The target is a DUF2185 domain-containing protein from Pseudomonadota; DUF marks a domain of unknown function. The sequence shown may be one domain of a longer protein.

Target sequence: MSHSNAFEESAWPFDAAINAASFTTKYVLDGSLPILEVYHDHDGDWQFMCGTTNASADAKVVCLGCMIDCDPTLVQLADLPEGWLAHRESPAQPWARESYEDSDAANEA

The binder is a nanobody, a single antibody domain that usually meets its target through three loops, CDR1 to CDR3. Residues are numbered sequentially along each chain, not by an antibody scheme.

Starting nanobody: QVQLQESGGGLVQPGGSLRLSCAASGDKVRLYSIGWYRQAPGHQRELVAVKIGAVMTSYTESVKGRFTISRDNARKMVYLQMNSLKPEDTAVYYCNAGSLRLIGDEFVEYSYWGQGTQVTVSS

Predicted structure:
Amino acid sequence: MSHSNAFEESAWPFDAAINAASFTTKYVLDGSLPILEVYHDHDGDWQFMCGTTNASADAKVVCLGCMIDCDPTLVQLADLPEGWLAHRESPAQPWARESYEDSDAANEA
Amino acid sequence: QVQLQESGGGLVQPGGSLRLSCAASGDKVRLYSIGWYRQAPGHQRELVAVKIGAVMTSYTESVKGRFTISRDNARKMVYLQMNSLKPEDTAVYYCNAGSLRLIGDEFVEYSYWGQGTQVTVSS
């Protein structure tokens, strides 16, 4: 999947390239479930999750620009720092943000 | 070119624990997925655990609740914490990782494998 370079640099608000790989679920792509959880992970990757499944078998790779085309409210999260997530109860509700630790960052003291 | 090197295998008693490590080295290729597979003598290699990005994780049923896959992005390390080990877990364990490249208008996956580390669970 690819995007043209139709966006001006000043119009594209993410640091990641418009054609960067991002991750979502098959249910988001088929339109059956909304995006309710967004992760900007510690590697700089973006993940757009429906909040119902985190199974790897449901994973889909999509370009970042295509995700924004699917849900323009995601531009509100362009400044979400690496290692942070945003979540909402429904598409009509505002995003709530919090940092999260790496999967192994919970090392015992 | 990415090289994966496993460590941490060995002999352990039933009920014991091991932590497998996998060091990734080589070119500046982002690894979007990490996984562990195992192969016992006379069996096909089977998936043990896979993690895609920060949140998408799956385990084969026989290890759920006992094994945990994790990664340390800063150190380019992948781990498999194995608790409550059973003789059935005896196998060679392989680290696997995947990268993505955009070629034309398609994402193409590249897969990398380690050499394997032996885990033996025996009294």
């Amino acid at each position: 999947m690819s995007h043209s370079n139709a966006f001006e640099e000043s119009a594209w608000p993410f640091d990641a390239a418009i054609n960067a790989a991002s991750f979502t679920t098959k249910y988001v792509l088929d339109g059956s479930l909304p995006i309710l959880e967004v992760y900007h992970d510690h590697d700089g990757d973006w993940q757009f999750m429906c909040g119902t499944t985190n199974a790897s078998a449901d994973a889909k790779v999509v370009c970042l620009g295509c995700m924004i085309d699917c849900d323009p409210t995601l531009v509100q999260l362009a400044d979400l720092p690496e290692g942070w997530l945003a979540h909402r109860e429904s598409p009509a509700q505002p995003w709530a943000r919090e940092s999260y630790e790496d999967s192994d960052a919970a090392n015992e003291a | 070119q990415v090289q994966l090197q496993e460590s941490g295998g060995g002999l352990v008693q039933p009920g014991g624990s091991l932590r497998l490590s996998c060091a990734a080295s080589g070119d500046k290729v982002r690894l979007y997925s990490i996984g562990w597979y195992r192969q016992a003598p006379g069996h096909q290699r089977e998936l043990v655990a896979v993690k895609i990005g920060a949140v998408m994780t799956s385990y084969t049923e026989s290890v759920k609740g006992r094994f945990t896959i994790s990664r340390d992005n800063a150190r380019k390390m992948v781990y498999l914490q194995m608790n409550s080990l059973k003789p059935e877990d005896t196998a060679v364990y392989y680290c696997n990782a995947g990268s993505l490249r955009l070629i034309g208008d398609e994402f193409v996956e590249y897969s990398y494998w380690g050499q394997g580390t032996q885990v033996t669970v025996s009294s």

Every structure and every binding effect described here comes from computation; none has been measured.

The site is mixed. Target strands supply a nonpolar stretch, with Phe23, Ala59, Val61, Val62 and Cys63, beside polar and acidic residues such as Asp45 and Gln47. Asn54, Ser56 and flexible terminal residues complete the surface. In the starting model, binder CDR2 covers the middle: Ile52 and Met56 touch target Phe23, while Thr57 and Ser58 hydrogen-bond with Asn54 and Ser56. Binder Arg30, in CDR1, forms a salt bridge with target Asp45. From CDR3, binder Phe107 rests against target Ala21, Val61, Val62 and Cys63. This design is the first reference, and each candidate is compared with the reference of its moment.

## Candidate 1: p.Tyr32Leu

The edit p.Tyr32Leu, in CDR1, comes out behind in the prediction, so the reference stays as it is. In the reference, binder Tyr32 lies against target Phe23, one aromatic residue beside another. The model gives no reliable placement for Leu32, so its new contacts cannot be read. Leucine is nonpolar and could in principle suit Phe23, and the contacts do not explain why it falls short.

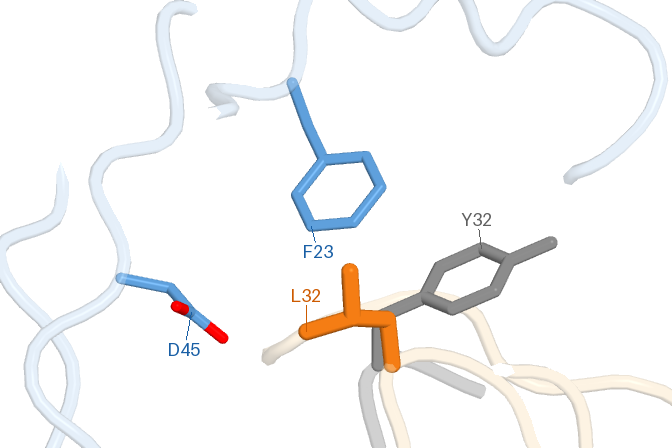
Close-up of p.Tyr32Leu near target Phe23 and Asp45, with the old side chain in gray, the new one in orange and target residues in blue. In every panel, a dashed line is a polar contact in that particular model; only those that persist from model to model count as bonds in the text.

## Candidate 2: p.Leu102Met

With p.Leu102Met, in CDR3, predicted binding is essentially unchanged, and the reference is kept. Binder Leu102 touches target Asn19, and Met102 does the same. Both side chains are nonpolar and of similar size, which probably explains why the exchange matters so little.

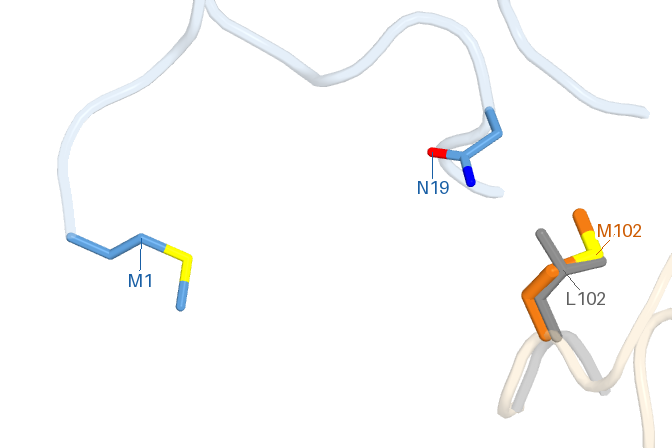
Close-up of p.Leu102Met with target residues Met1 and Asn19.

## Candidate 3: p.Ser58Thr

The edit p.Ser58Thr, in CDR2, performs about level with the reference in silico and is not carried forward. Binder Ser58 hydrogen-bonds to target Ser56, including its backbone, and Thr58 keeps both interactions. Threonine retains the hydroxyl group and adds a methyl, so the preserved bonding plausibly accounts for the level result. Nearby, binder Val55 loses its contact with target Asn54, with no clear cost.

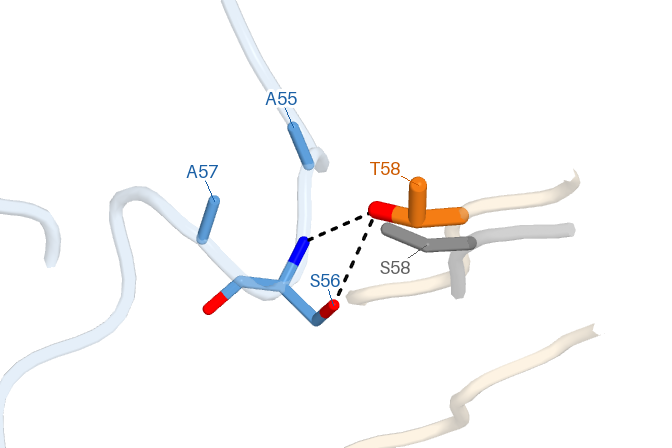
Close-up of p.Ser58Thr with target residues Ala55, Ser56 and Ala57.

## Candidate 4: p.Met56Phe

The edit p.Met56Phe, in CDR2, outperforms the reference in silico by a large margin and becomes the new reference. Binder Met56 touches target Phe23, Met49, Asn54 and Ala59. Phe56 keeps the last three and adds Thr25 and Ser56, though its own contact with Phe23 is gone. Around it, binder Ile52 gains Ala59 and the backbone of Val55 gains a hydrogen bond to Gln47, while a few other contacts disappear, including that of Leu100 with Phe23. The likely reason is that a nonpolar aromatic ring suits this patch better than methionine's flexible chain.

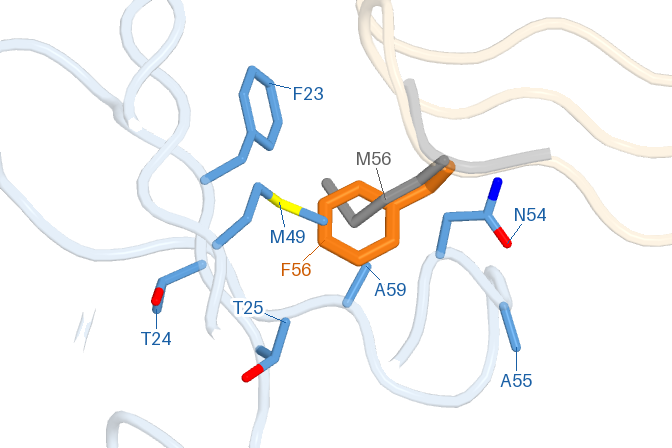
Close-up of p.Met56Phe with target residues Phe23, Thr24, Thr25, Met49, Asn54, Ala55 and Ala59.

## Candidate 5: p.Arg30Lys

For p.Arg30Lys, in CDR1, predicted binding is about the same, and the reference stays. Binder Arg30 forms a salt bridge with target Asp45 and hydrogen-bonds to the backbone of Asp43. Lys30 reproduces both. The shared positive charge facing an acidic residue is probably what counts here, more than the particular group that carries it.

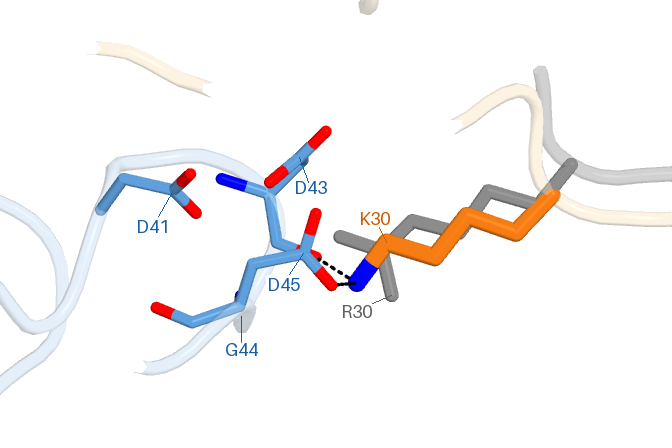
Close-up of p.Arg30Lys with target residues Asp41, Asp43, Gly44 and Asp45.

## Candidate 6: p.Asp105Asn

The edit p.Asp105Asn, in CDR3, is expected to hurt binding, and the reference is retained. Binder Asp105 sits against target Met1 and Ser2, at the start of the target chain. Asn105 stays in the area but makes only marginal contact with them. The two side chains are nearly the same size, so the lost negative charge is the likelier cause, though this is an inference.

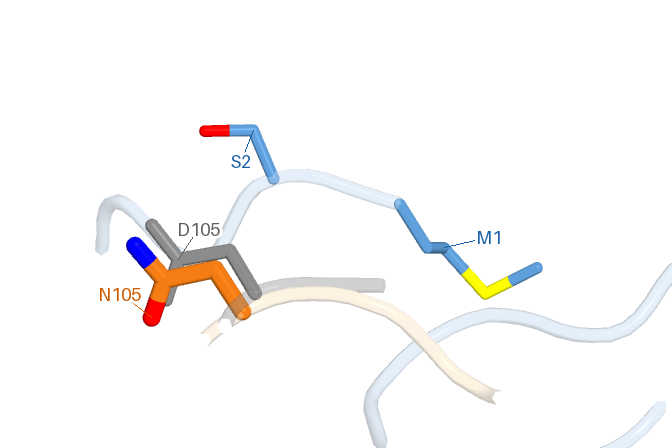
Close-up of p.Asp105Asn with target residues Met1 and Ser2.

## Candidate 7: p.Thr57Val

With p.Thr57Val, in CDR2, predicted binding is improved, and this candidate becomes the reference. Binder Thr57 pairs with target Asn54 through a hydrogen bond between the two backbones, and Val57 keeps it. Neither side chain has a listed contact with the target. The edit replaces a hydroxyl with a methyl, but the contacts do not show why that should help.

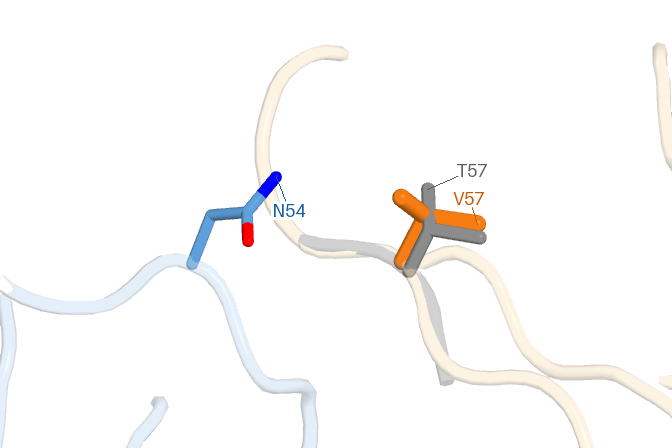
Close-up of p.Thr57Val with target residue Asn54.

## Candidate 8: p.Phe56Tyr

The edit p.Phe56Tyr returns to CDR2 and underperforms badly in silico, so the reference stands. Binder Phe56 now touches target Thr24, Thr25, Met49, Asn54, Ser56 and Ala59. Tyr56 has no dependable modelled position, so its contacts remain unknown. Tyrosine keeps the ring and adds a hydroxyl, which suggests that this spot tolerates the extra polar group poorly.

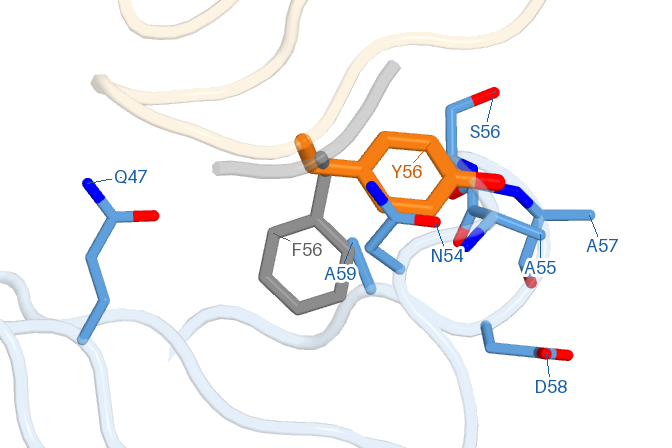
Close-up of p.Phe56Tyr, with the variant laid onto the earlier design's pose, and target residues Gln47, Asn54, Ala55, Ser56, Ala57, Asp58 and Ala59.

## Candidate 9: p.Phe107Glu

For p.Phe107Glu, in CDR3, predicted binding is much weaker, and the edit is dropped. Binder Phe107 lies against target Ala21, Val61, Val62 and Cys63, a largely nonpolar group. The model does not place Glu107 with any confidence. A negative charge is a poor match for such surroundings, and that mismatch is the probable cause.

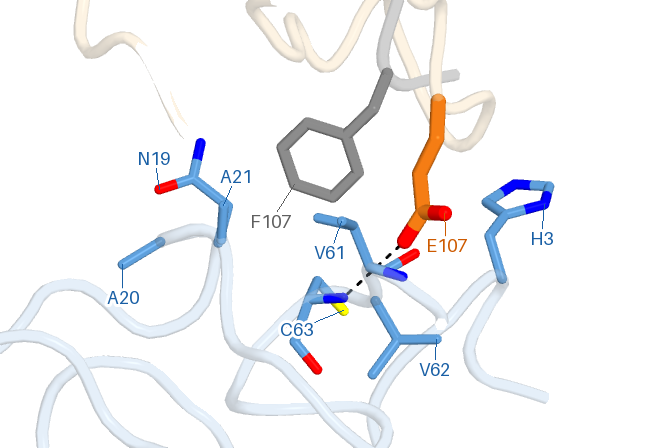
Close-up of p.Phe107Glu with target residues His3, Asn19, Ala20, Ala21, Val61, Val62 and Cys63.

## Candidate 10: p.Phe56Ser

The edit p.Phe56Ser comes out far behind in the prediction, leaving the reference as it was. Binder Phe56 spans target residues from Thr24 and Thr25 to Met49, Asn54, Ser56 and Ala59. Ser56 of the binder cannot be positioned reliably. Serine is small and polar, so it probably cannot replace the nonpolar surface that the ring provides.

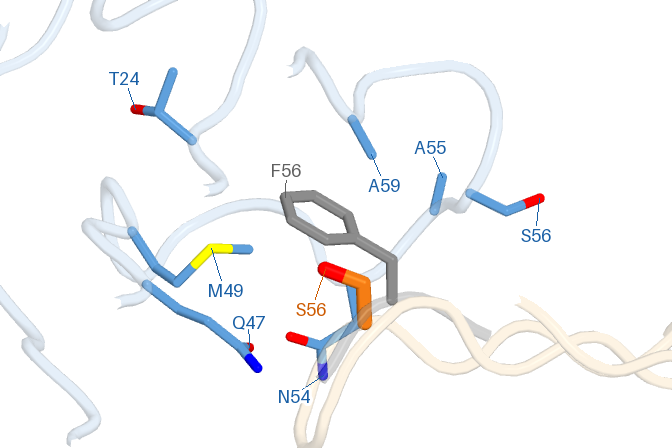
Close-up of p.Phe56Ser with target residues Thr24, Gln47, Met49, Asn54, Ala55, Ser56 and Ala59.

## Candidate 11: p.Phe107Ile

The edit p.Phe107Ile is expected to hurt binding severely, and the reference is kept. Yet binder Ile107 holds every listed contact of Phe107, with target Ala21, Val61, Val62 and Cys63, and adds Met1. The contact list therefore does not explain the drop. Isoleucine is nonpolar too, so the loss of the larger aromatic ring is a reasonable suspicion, but no more.

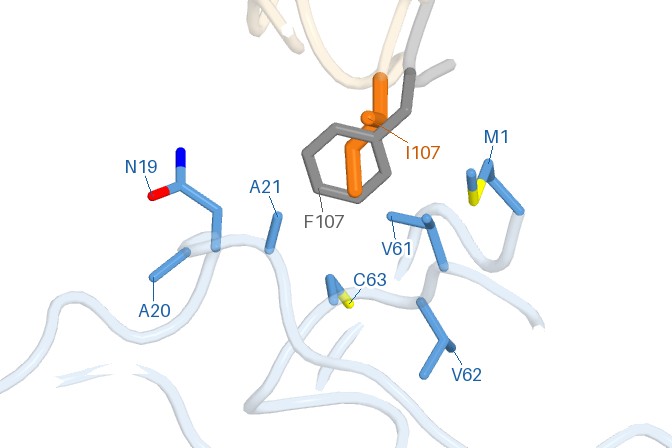
Close-up of p.Phe107Ile with target residues Met1, Asn19, Ala20, Ala21, Val61, Val62 and Cys63.

## Candidate 12: p.Tyr32Thr

With p.Tyr32Thr, in CDR1, predicted binding is roughly unchanged, and the reference remains. Binder Tyr32 touches target Phe23, and the much smaller Thr32 still does. An aromatic ring thus seems unnecessary at this position. The weaker prediction for leucine, tested in an earlier reference, cannot be put down simply to losing the ring.

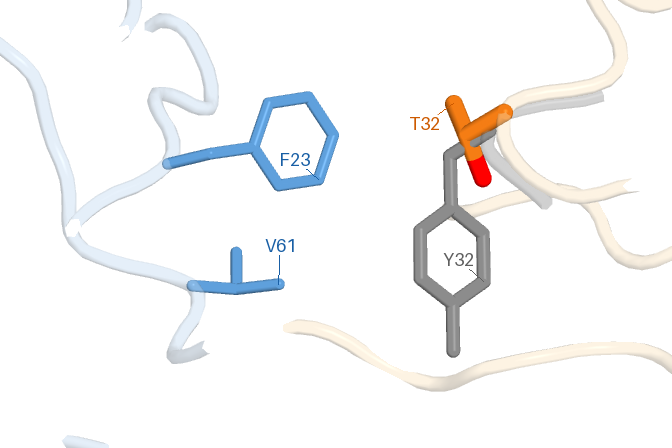
Close-up of p.Tyr32Thr with target residues Phe23 and Val61.

## Candidate 13: p.Ile52Leu

The edit p.Ile52Leu, in CDR2, makes predicted binding weaker, and it is not adopted. Binder Ile52 touches target Phe23, Ser56 and Ala59, whereas Leu52 keeps only Ser56. Binder Phe56 picks up Phe23, which evidently does not compensate. Both residues are nonpolar and equal in size, so the different branching of the side chain, with the contacts it loses, is the likely reason.

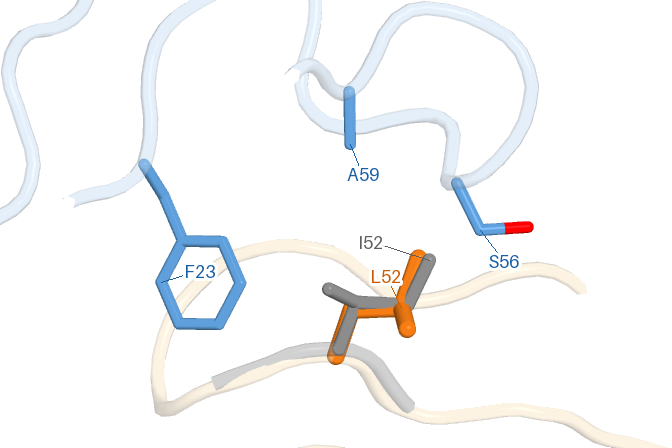
Close-up of p.Ile52Leu with target residues Phe23, Ser56 and Ala59.

## Candidate 14: p.Arg30Lys/p.Gly53Leu

The pair p.Arg30Lys/p.Gly53Leu comes out ahead in the prediction and becomes the reference. Binder Lys30 keeps the salt bridge with target Asp45 but not Arg30's hydrogen bond to the backbone of Asp43. At position 53, in CDR2, glycine has almost no contact with target Gln47, while Leu53 reaches Phe23, Asp45 and Gln47. The backbone of binder Ala54 also gains a hydrogen bond to Gln47, and Phe56 gains Phe23. Since p.Arg30Lys alone was about neutral in an earlier reference, the gain probably owes more to Leu53's added nonpolar surface, but p.Gly53Leu was not tested alone.

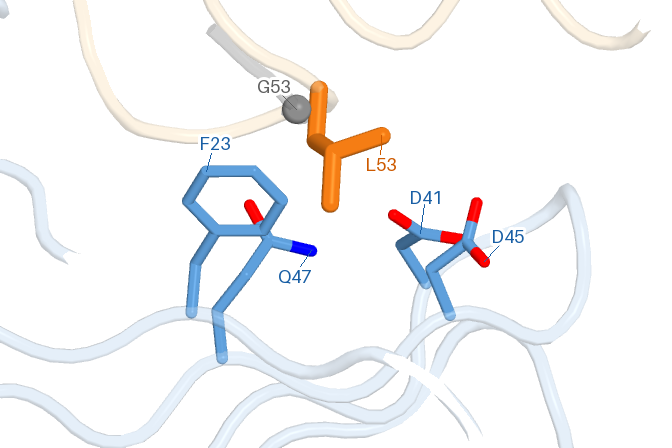
Close-up of p.Gly53Leu, from the paired candidate, with target residues Phe23, Asp41, Asp45 and Gln47.

## Candidate 15: p.Phe56Asn

For p.Phe56Asn, predicted binding is greatly reduced, and the reference holds. Binder Phe56 now touches target Phe23 as well as Thr24, Thr25, Met49, Asn54, Ser56 and Ala59. Asn56 has no trustworthy placement in the model. Its polar amide probably suits this position poorly, in line with the tyrosine and serine edits.

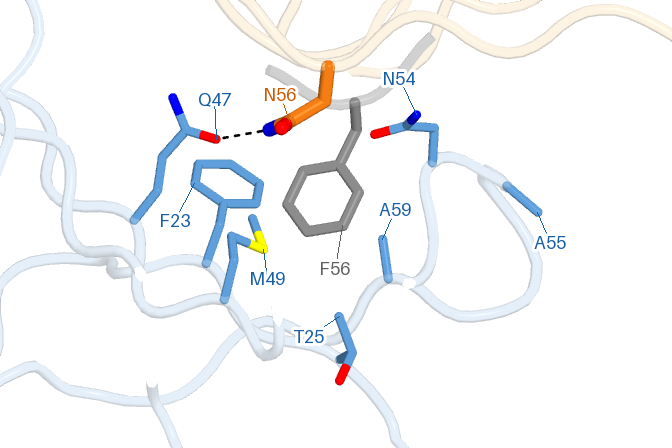
Close-up of p.Phe56Asn with target residues Phe23, Thr25, Gln47, Met49, Asn54, Ala55 and Ala59.

## Candidate 16: p.Tyr32Leu/p.Leu53Tyr

The pair p.Tyr32Leu/p.Leu53Tyr underperforms the reference in silico by a wide margin and is not carried forward. Before the edits, binder Tyr32 touches target Phe23, and Leu53 touches Phe23, Asp45 and Gln47. Neither new side chain is placed reliably. Leu32 also did worse alone in the starting design, so it may contribute, but the share due to Tyr53 cannot be separated.

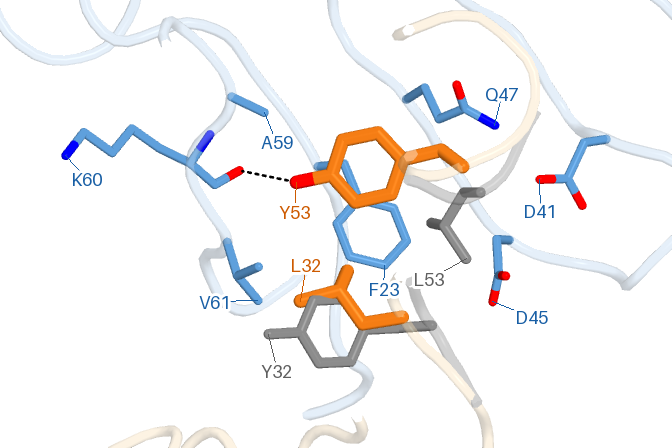
Close-up of p.Tyr32Leu/p.Leu53Tyr with target residues Phe23, Asp41, Asp45, Gln47, Ala59, Lys60 and Val61.

## The resulting design

The overall best is the reference set by candidate 14. It carries p.Arg30Lys/p.Gly53Leu/p.Met56Phe/p.Thr57Val, and its predicted binding is far stronger than that of the starting nanobody.

Final nanobody: QVQLQESGGGLVQPGGSLRLSCAASGDKVKLYSIGWYRQAPGHQRELVAVKILAVFVSYTESVKGRFTISRDNARKMVYLQMNSLKPEDTAVYYCNAGSLRLIGDEFVEYSYWGQGTQVTVSS

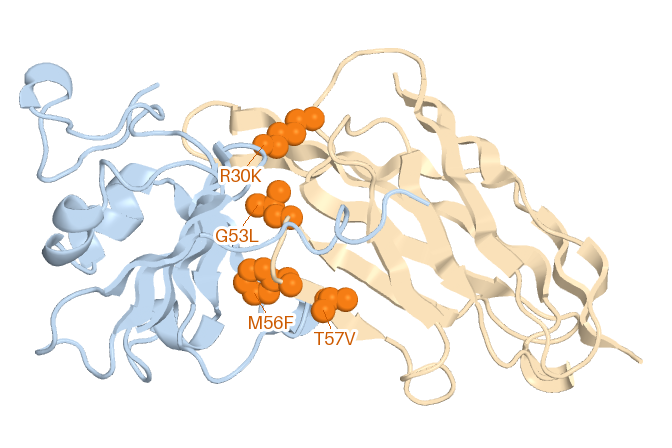
The whole final complex, with the target in pale blue, the binder in pale orange and the side chains that differ from the start as orange spheres.

## What this target wants from a binder

The predictions favor a nonpolar core with polar contacts around it. Binder position 56 matters most clearly: phenylalanine is strongly preferred over methionine, while tyrosine, serine and asparagine all fare far worse, so polar groups are best avoided there. Position 107 also calls for phenylalanine against target Ala21, Val61, Val62 and Cys63. Glutamate and isoleucine both fail badly in the model, so neither a charge nor just any nonpolar side chain will do.

Isoleucine is favored over leucine at position 52. Leucine at 53 looks useful beside target Phe23, Asp45 and Gln47, although both edits there were tested only in pairs. Valine at 57 is preferred to threonine for reasons the contacts leave open, and the backbone bond to target Asn54 persists with either.

Around this core, position 30 wants a positive charge facing target Asp45, from arginine or lysine. Position 58 accepts serine or threonine, both of which hydrogen-bond to target Ser56. Aspartate is favored over asparagine at 105, near target Met1 and Ser2. Position 102 accepts leucine or methionine, and position 32 takes tyrosine or threonine but does worse with leucine. These preferences were computed in successive references, so they may shift in another context, and only experiment can show whether any of these designs binds.